Designing an antibody Fv against a YgiT-type zinc finger protein

The binder covers two neighbouring features of a YgiT-type zinc finger protein from the Terrabacteria group: a hairpin of strands carrying adjacent tryptophans, and a helix with the polar loop that follows it. All structures and outcomes here come from computed predictions, not from measurements.

Target sequence: MQRRNARQTMYDDCSFCGGRVQERLIPKVCWWGEQIVAIVDDVPTGVCDQCGEKYYKAQVLKEIEELLAQRDTRKTVCVPLAQYTPA

Starting design: VH: EVQLQQSGPELVKPGASVKISCKASGYTFTSYPMNWVKQSPEKSLEWIGEMNTKSGQATYNQNFKAKATLTVDQSSSTAYMQLKSLTSEDSAVYYCARAVLVLLDRLHYLLDVWGTGTTVTVSS VL: DIQMTQSPASLSASVGATVTITCRTSENIYNQLAWYQQRQGKSPQLLVYAASNLADGVPSRFSGSGSGTQYSLKINSLQSEDVARYYCQHSDPYTFTFGGGTQLEIK

Predicted structure:
Amino acid sequence: MQRRNARQTMYDDCSFCGGRVQERLIPKVCWWGEQIVAIVDDVPTGVCDQCGEKYYKAQVLKEIEELLAQRDTRKTVCVPLAQYTPA
Amino acid sequence: EVQLQQSGPELVKPGASVKISCKASGYTFTSYPMNWVKQSPEKSLEWIGEMNTKSGQATYNQNFKAKATLTVDQSSSTAYMQLKSLTSEDSAVYYCARAVLVLLDRLHYLLDVWGTGTTVTVSS
Amino acid sequence: DIQMTQSPASLSASVGATVTITCRTSENIYNQLAWYQQRQGKSPQLLVYAASNLADGVPSRFSGSGSGTQYSLKINSLQSEDVARYYCQHSDPYTFTFGGGTQLEIK
């Protein structure tokens, strides 16, 4: 039995488009103003299979708050950074 | 019940130093940062700095880097602020305050519990 | 640096009145604003966070609103125990910034 099948019953249908919402473990980007200040990996996230709208349970958000409450040194990831330049 | 109990009032001479304590109870001390705020006699509030109570590293308002030193004793759940080279401009009420994070569309830091306050009076 | 301008600096109102305190910021702060109440001789207490969310135990006669660069704290049906100094506050990743405060009195 796959763990994703057991999690399918944990979400209402998408409030935007009515599609099925299934739980996935994906990164959440955290913003402060217009700055990205953290990426939390493997966040349990309901994702609509039609429109991609994301849903978070209150308990998951609270766990992220506790995780980020202190500004700790954490692992970093390297990604390409591109500067927007109008053509 | 979350409580932050600060040390008592200080009457000190110019040029001296003072160390203010802030003892936390009712929560896991190392889970939340501790902040310090100055309230002037004119009632303005200035943020002094933040102690990461887990790592022991502090971040300071640039205006207070030469004035304040933040330390922490995890075993006693106590944060400290030392103020040095005191002048009459340092006479104020000093608060510790716990910061919490609230995750909505964006991160929101706020000071949800404040300490009892420590009045420092620098006599001429 | 974010500049925060709180107004009025002081005000008096009768019990039962509705009062509004404003906080203007030099740039958009994306609702990252809190309000604190400090009664005479007491420590500040959180009233509102994220511009419009009441903290636990705060009476519903308090409300926060605003967006962008202008935010307000509203007190309906003013009570005598609401005599206090009120502060707005913004935080960024590196600092906490406070408004100048508003002293509220009962007339």

Numbering runs sequentially along each chain, not by an antibody scheme. Binder residues are marked heavy-chain or light-chain, and all other numbered residues are the target's.

The covered part of the hairpin runs from Lys28 to Val37 and turns at Gly33 and Glu34. The helix presents residues from Leu61 to Ala69, followed by Gln70, Arg71 and Asp72 in the loop. At the start, heavy-chain CDR-H3 spans hairpin and helix, CDR-H1 and CDR-H2 gather around Gln70, and the light chain mainly meets the hairpin's tip. Each candidate is made from, and compared with, the best design so far, called the reference.

1. If we swap in heavy-chain V102R and light-chain Q32N, does the binder hold the target any differently? Result: Yes, it is predicted to hold on better. Heavy-chain position 102 only grazes target Glu65, as valine or as arginine. The shorter amide of light-chain Asn32 trades a hydrogen bond to the Gly33 backbone for packing against Trp32. Elsewhere, heavy-chain Leu107 reaches Leu68, while heavy-chain Asn52 loses its bond to Asp72. Neither substitution can be credited alone, and both enter the new reference.

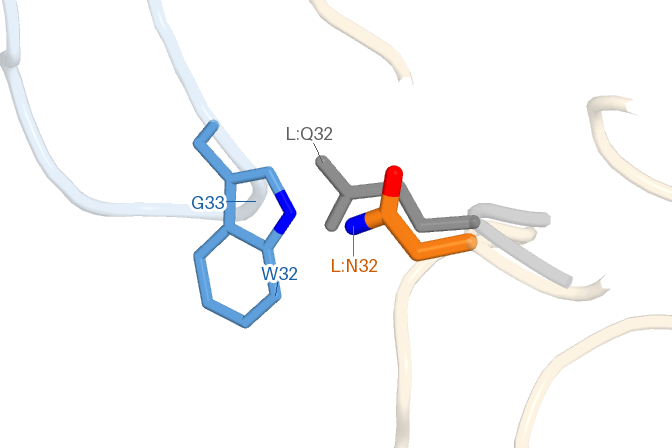
Light-chain Q32N is shown with the old side chain in gray, the new one in orange, and target Trp32 and Gly33 in blue. Each close-up shows one of several predicted models, with close polar atoms joined by dashes; the description keeps to bonds found in a majority of the models.

2. If heavy-chain L107P were the only difference from the reference, would binding remain the same? Result: No, it is predicted to decrease. This CDR-H3 leucine rests against target Cys30, Trp31 and Leu68, and forms a backbone-to-backbone hydrogen bond with Trp31. Proline loses that bond and the Leu68 contact, and neighbouring heavy-chain Arg106 lets go of the hairpin. Proline's rigid ring and missing backbone NH probably spoil the pairing with the strand.

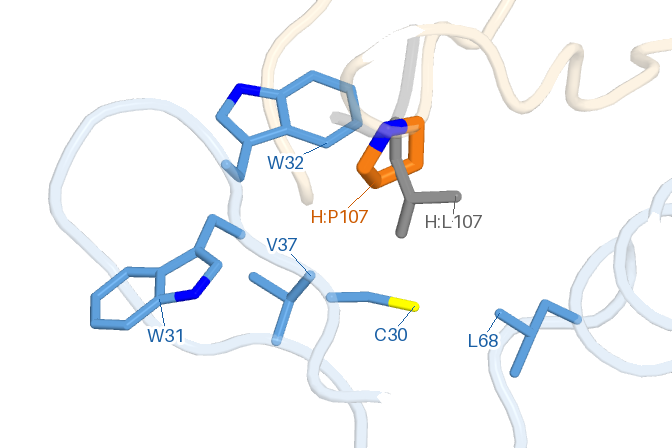
Heavy-chain L107P is shown with target Cys30, Trp31, Trp32, Val37 and Leu68.

3. Would heavy-chain R106M make the binder better? Result: Probably not; the prediction looks about the same. In CDR-H3, arginine lies against target Trp31 and Gly33 and hydrogen-bonds to the Gly33 backbone. Methionine drops the bond but extends the packing to Trp32. Other contacts shift in both directions, so gains and losses may cancel. The reference keeps arginine.

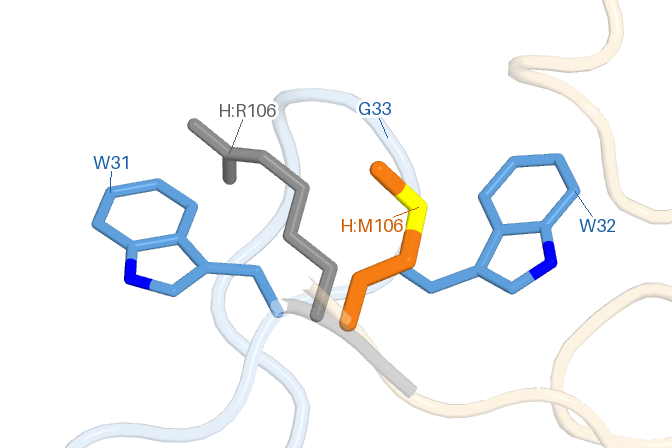
Heavy-chain R106M is shown with target Trp31, Trp32 and Gly33.

4. With heavy-chain T53I swapped in, does the binder's hold change? Result: Yes, its modelled hold weakens. The CDR-H2 threonine hydrogen-bonds to target Gln70 through side chain and backbone. Isoleucine has no hydroxyl and makes no lasting contact. Heavy-chain Pro33 and Asn52 also stop packing against Gln70, although the latter gains a bond to its backbone. A small polar side chain seems to suit this spot, and threonine stays.

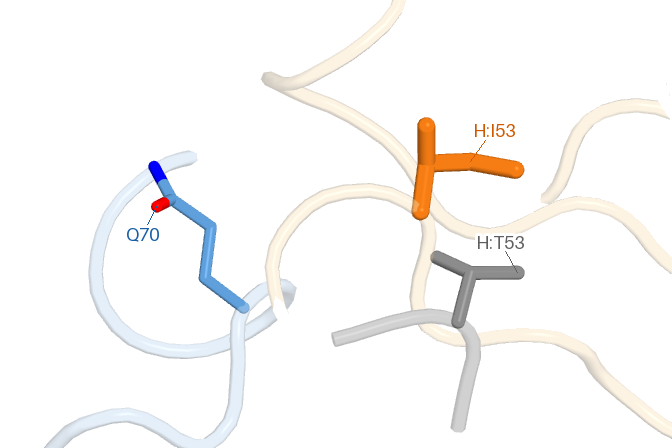
Heavy-chain T53I is shown with target Gln70.

5. If heavy-chain Y109W were the only change, would binding stay the same? Result: No, it is predicted to increase. In the reference, this CDR-H3 tyrosine only brushes target Ala69 and Arg71. Tryptophan settles against Trp32 and Arg71 and hydrogen-bonds to the Ala69 backbone. Its larger ring probably bridges hairpin and loop better, while offering an NH as a donor. This candidate becomes the reference.

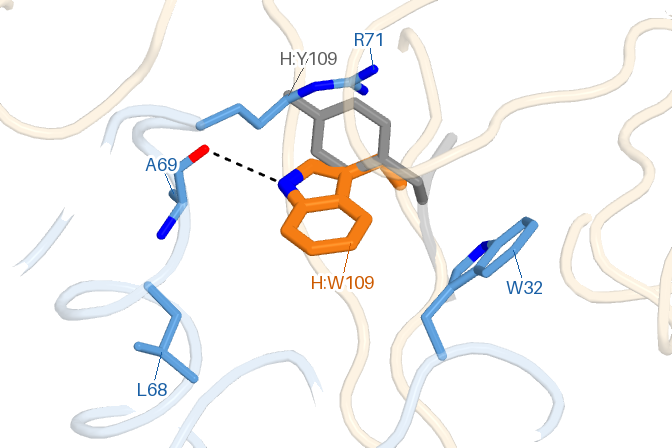
Heavy-chain Y109W is shown with target Trp32, Leu68, Ala69 and Arg71.

6. Would light-chain N32L improve the binder? Result: Probably not; it looks far worse in the prediction. In the current reference, this CDR-L1 asparagine both touches target Trp32 and hydrogen-bonds to it. Leucine is similar in size and keeps the contact, but its side chain cannot form the bond, which suggests that the polar amide matters. Asparagine stays.

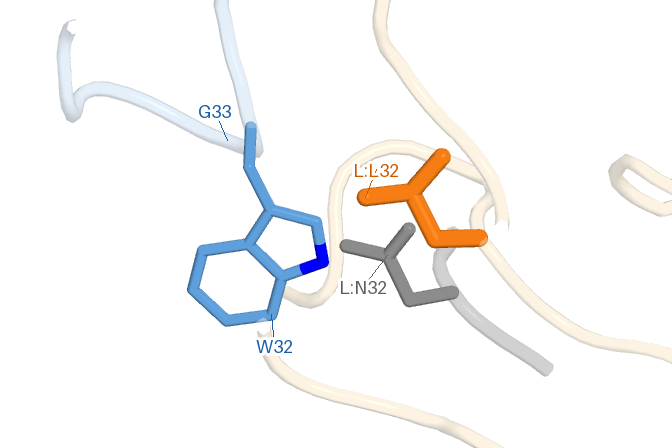
Light-chain N32L is shown with target Trp32 and Gly33.

7. If we swap in heavy-chain L107V, does the binder hold on any differently? Result: Not really; the predicted hold is much as before. Valine gives up leucine's packing with target Cys30, Trp31 and Leu68 and leans on Trp32 instead. Unlike proline, it keeps the backbone hydrogen bond with Trp31, so that bond may matter more than the exact side chain. The reference retains leucine.

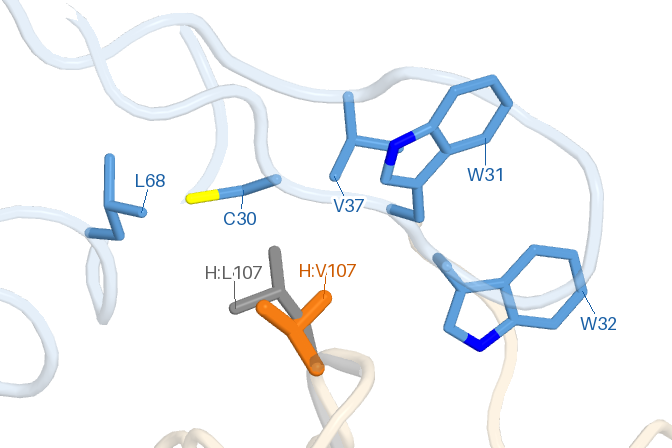
Heavy-chain L107V is shown with target Cys30, Trp31, Trp32, Val37 and Leu68.

8. If heavy-chain N52W alone set a candidate apart from the reference, would binding remain the same? Result: No, it is expected to decrease. Here the CDR-H2 asparagine lies against target Gln70 and hydrogen-bonds to Asp72. Tryptophan exchanges these for packing against Arg71. Heavy-chain Thr53 and Lys54 add contacts with Gln70, but these apparently do not make up the loss. The substitution is dropped.

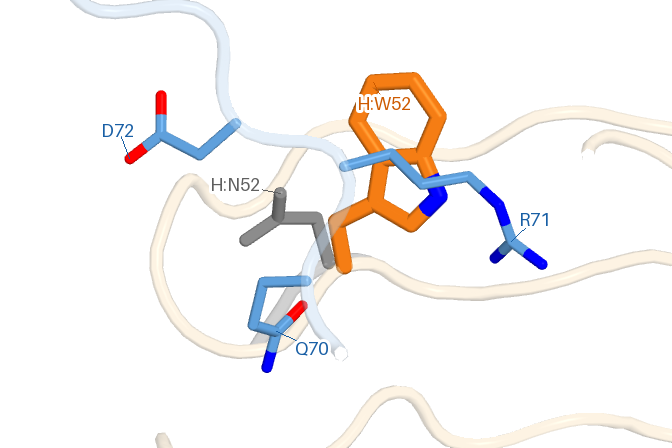
Heavy-chain N52W is shown with target Gln70, Arg71 and Asp72.

9. Would light-chain N32M make the binder better? Result: Probably not; the computed outcome is far worse. Methionine touches target Trp32 and Gly33 but, like leucine, lacks asparagine's hydrogen bond to Trp32. Branched and flexible nonpolar side chains fare alike, strengthening the inference that packing cannot replace the amide. The reference is unchanged.

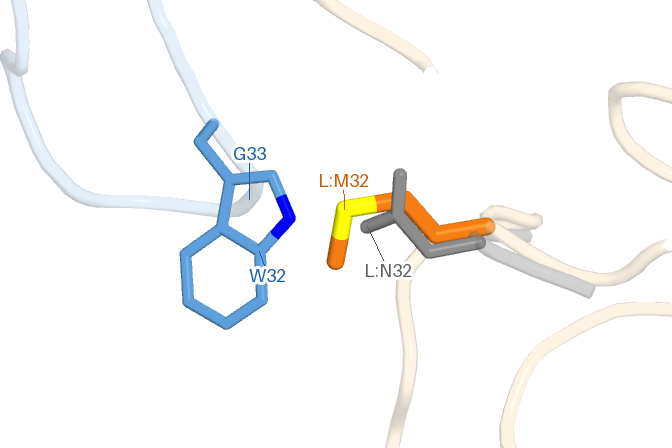
Light-chain N32M is shown with target Trp32 and Gly33.

10. If we swap in heavy-chain L103K and light-chain Y30D, is the hold any different? Result: Yes, it is predicted to be far weaker. The CDR-H3 leucine nestles among target Lys28, Leu61, Ile64 and Glu65, with its backbone hydrogen-bonded to Glu65, whereas lysine only skims Glu65. In CDR-L1, aspartate loses tyrosine's packing and hydrogen bond with Glu34 and puts a negative charge near that acid. Lost hydrophobic contact and charge repulsion are both plausible causes, and their shares cannot be separated. Neither substitution is kept.

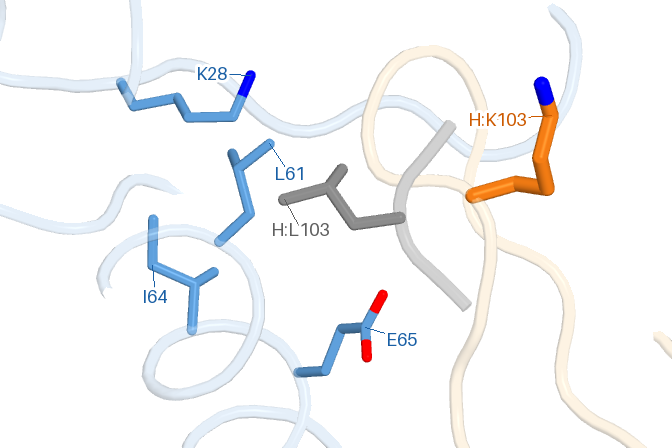
Heavy-chain L103K is shown with target Lys28, Leu61, Ile64 and Glu65.

11. If heavy-chain L101V were the only difference, would binding remain the same? Result: No, computed binding increases. This CDR-H3 position keeps its contacts with target Glu65 and Leu68 and adds Ala69, so the compact valine may sit more snugly on the helix. Elsewhere, heavy-chain Glu50 meets Arg71, while heavy-chain Leu103 leaves Leu61. This candidate becomes the reference.

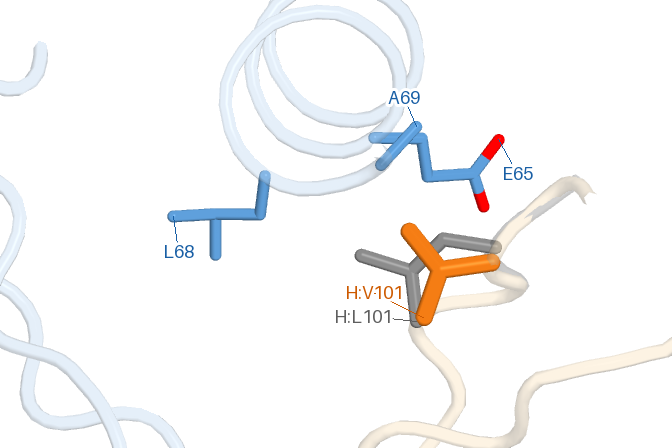
Heavy-chain L101V is shown with target Glu65, Leu68 and Ala69.

12. Would light-chain D92N give a better binder? Result: Probably not; predicted binding looks unchanged. At this CDR-L3 position, aspartate and asparagine both rest on target Trp32 and hydrogen-bond through their backbone to Arg71. The negative charge therefore seems to add little. The reference keeps aspartate.

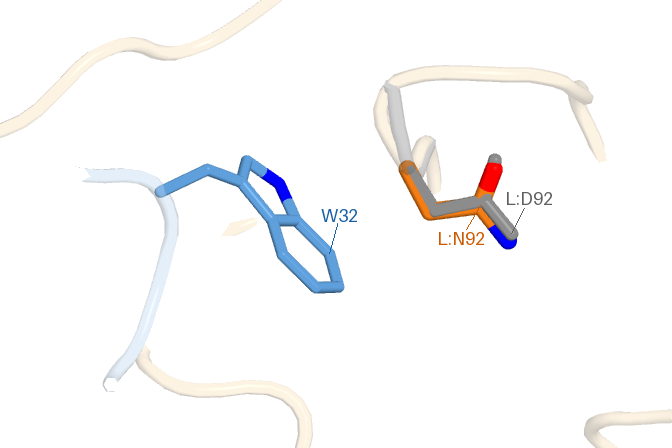
Light-chain D92N is shown with target Trp32.

13. With heavy-chain N52F swapped in, does the binder hold the target differently? Result: Not really; the modelled hold is about the same. Phenylalanine loses asparagine's Gln70 contact and Asp72 hydrogen bond, and lies against target Arg71 and Asp72. Heavy-chain Ser55 now bonds to Asp72, although some other contacts with Gln70 and Arg71 disappear. Keeping Asp72 engaged may be why this ring is tolerated where tryptophan is not. Asparagine stays.

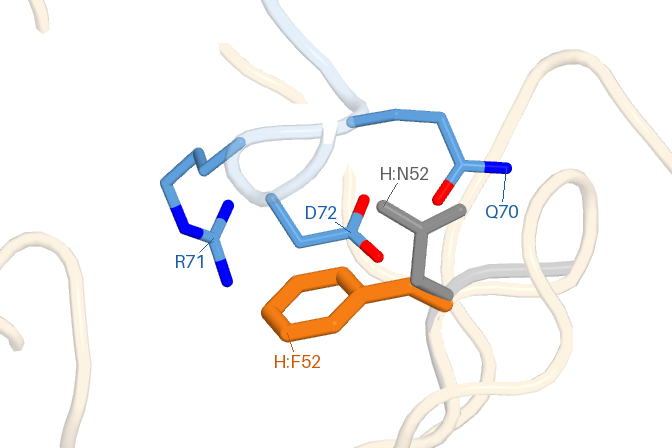
Heavy-chain N52F is shown with target Gln70, Arg71 and Asp72.

14. If light-chain Y30N were the only change, would binding remain the same? Result: Yes, it is predicted to stay about level. Asparagine still touches target Gly33 but gives up tyrosine's packing and hydrogen bond with Glu34. Those contacts appear dispensable, at least with a neutral replacement. The reference retains tyrosine.

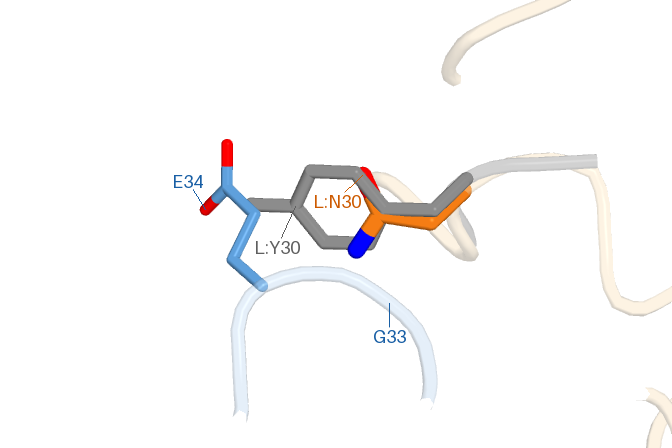
Light-chain Y30N is shown with target Gly33 and Glu34.

15. Would heavy-chain W109V together with light-chain Y30K make the binder better? Result: Probably not; the prediction looks worse. Valine still touches target Trp32 but loses tryptophan's Arg71 contact and its bond to the Ala69 backbone. Lysine lies along Gly33 and Glu34 without tyrosine's hydrogen bond. Heavy-chain Val101 also slips off Glu65 and Leu68, and heavy-chain Glu50 off Arg71. Removing the large ring may loosen its surroundings, but neither substitution is tested alone, and neither is kept.

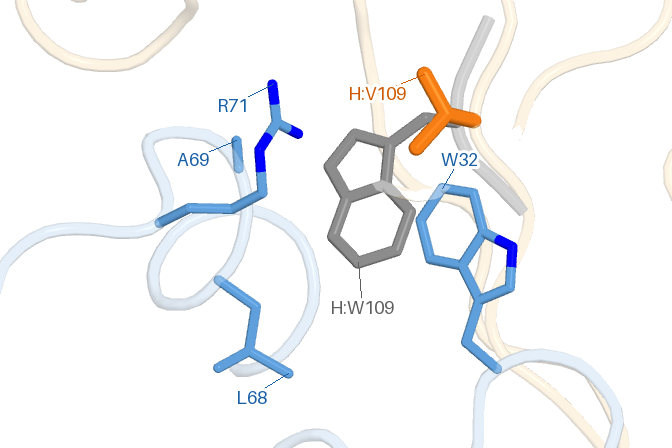
Heavy-chain W109V is shown with target Trp32, Leu68, Ala69 and Arg71.

The best design overall is candidate 11, carrying heavy-chain L101V, V102R and Y109W with light-chain Q32N. It is predicted to be far better than the start, with moderate confidence in the modelled interface. In that model, heavy-chain Arg102 forms a salt bridge with target Glu65, as does heavy-chain Glu50 with Arg71.

Final design: VH: EVQLQQSGPELVKPGASVKISCKASGYTFTSYPMNWVKQSPEKSLEWIGEMNTKSGQATYNQNFKAKATLTVDQSSSTAYMQLKSLTSEDSAVYYCARAVVRLLDRLHWLLDVWGTGTTVTVSS VL: DIQMTQSPASLSASVGATVTITCRTSENIYNNLAWYQQRQGKSPQLLVYAASNLADGVPSRFSGSGSGTQYSLKINSLQSEDVARYYCQHSDPYTFTFGGGTQLEIK

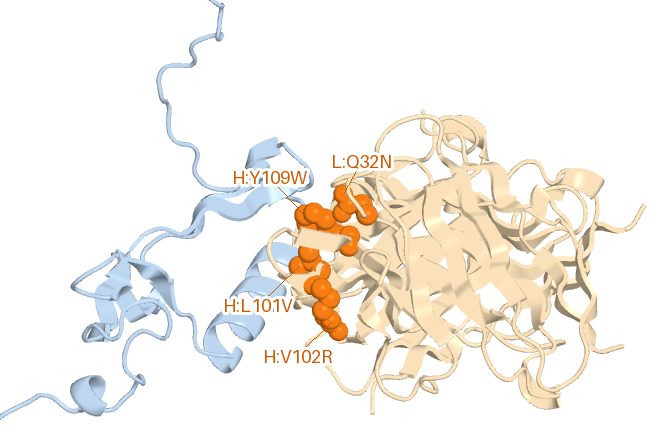
The final complex is shown with the target in pale blue, the binder in pale orange, and side chains that differ from the start as orange spheres.

Against this target, the predictions favor a binder that engages hairpin, helix and loop together. Around target Trp32, they favor a short hydrogen-bonding amide at light-chain 32 and a tryptophan at heavy-chain 109 that also reaches Ala69 and Arg71. Heavy-chain 107 can be leucine or valine, with its backbone paired to Trp31. On the helix, they favor compact valine at heavy-chain 101 and, less certainly, a hydrophobic residue at heavy-chain 103. At the loop, they favor threonine at heavy-chain 53 for Gln70 and, seemingly, a partner for Asp72.

There is room for methionine at heavy-chain 106, phenylalanine at heavy-chain 52, and asparagine at light-chain 30 or 92. The predictions argue strongly against nonpolar replacements at light-chain 32, and also against proline at heavy-chain 107, isoleucine at heavy-chain 53 and tryptophan at heavy-chain 52. On the evidence of paired substitutions only, they also discourage lysine at heavy-chain 103, an acid beside target Glu34, and a small side chain at heavy-chain 109.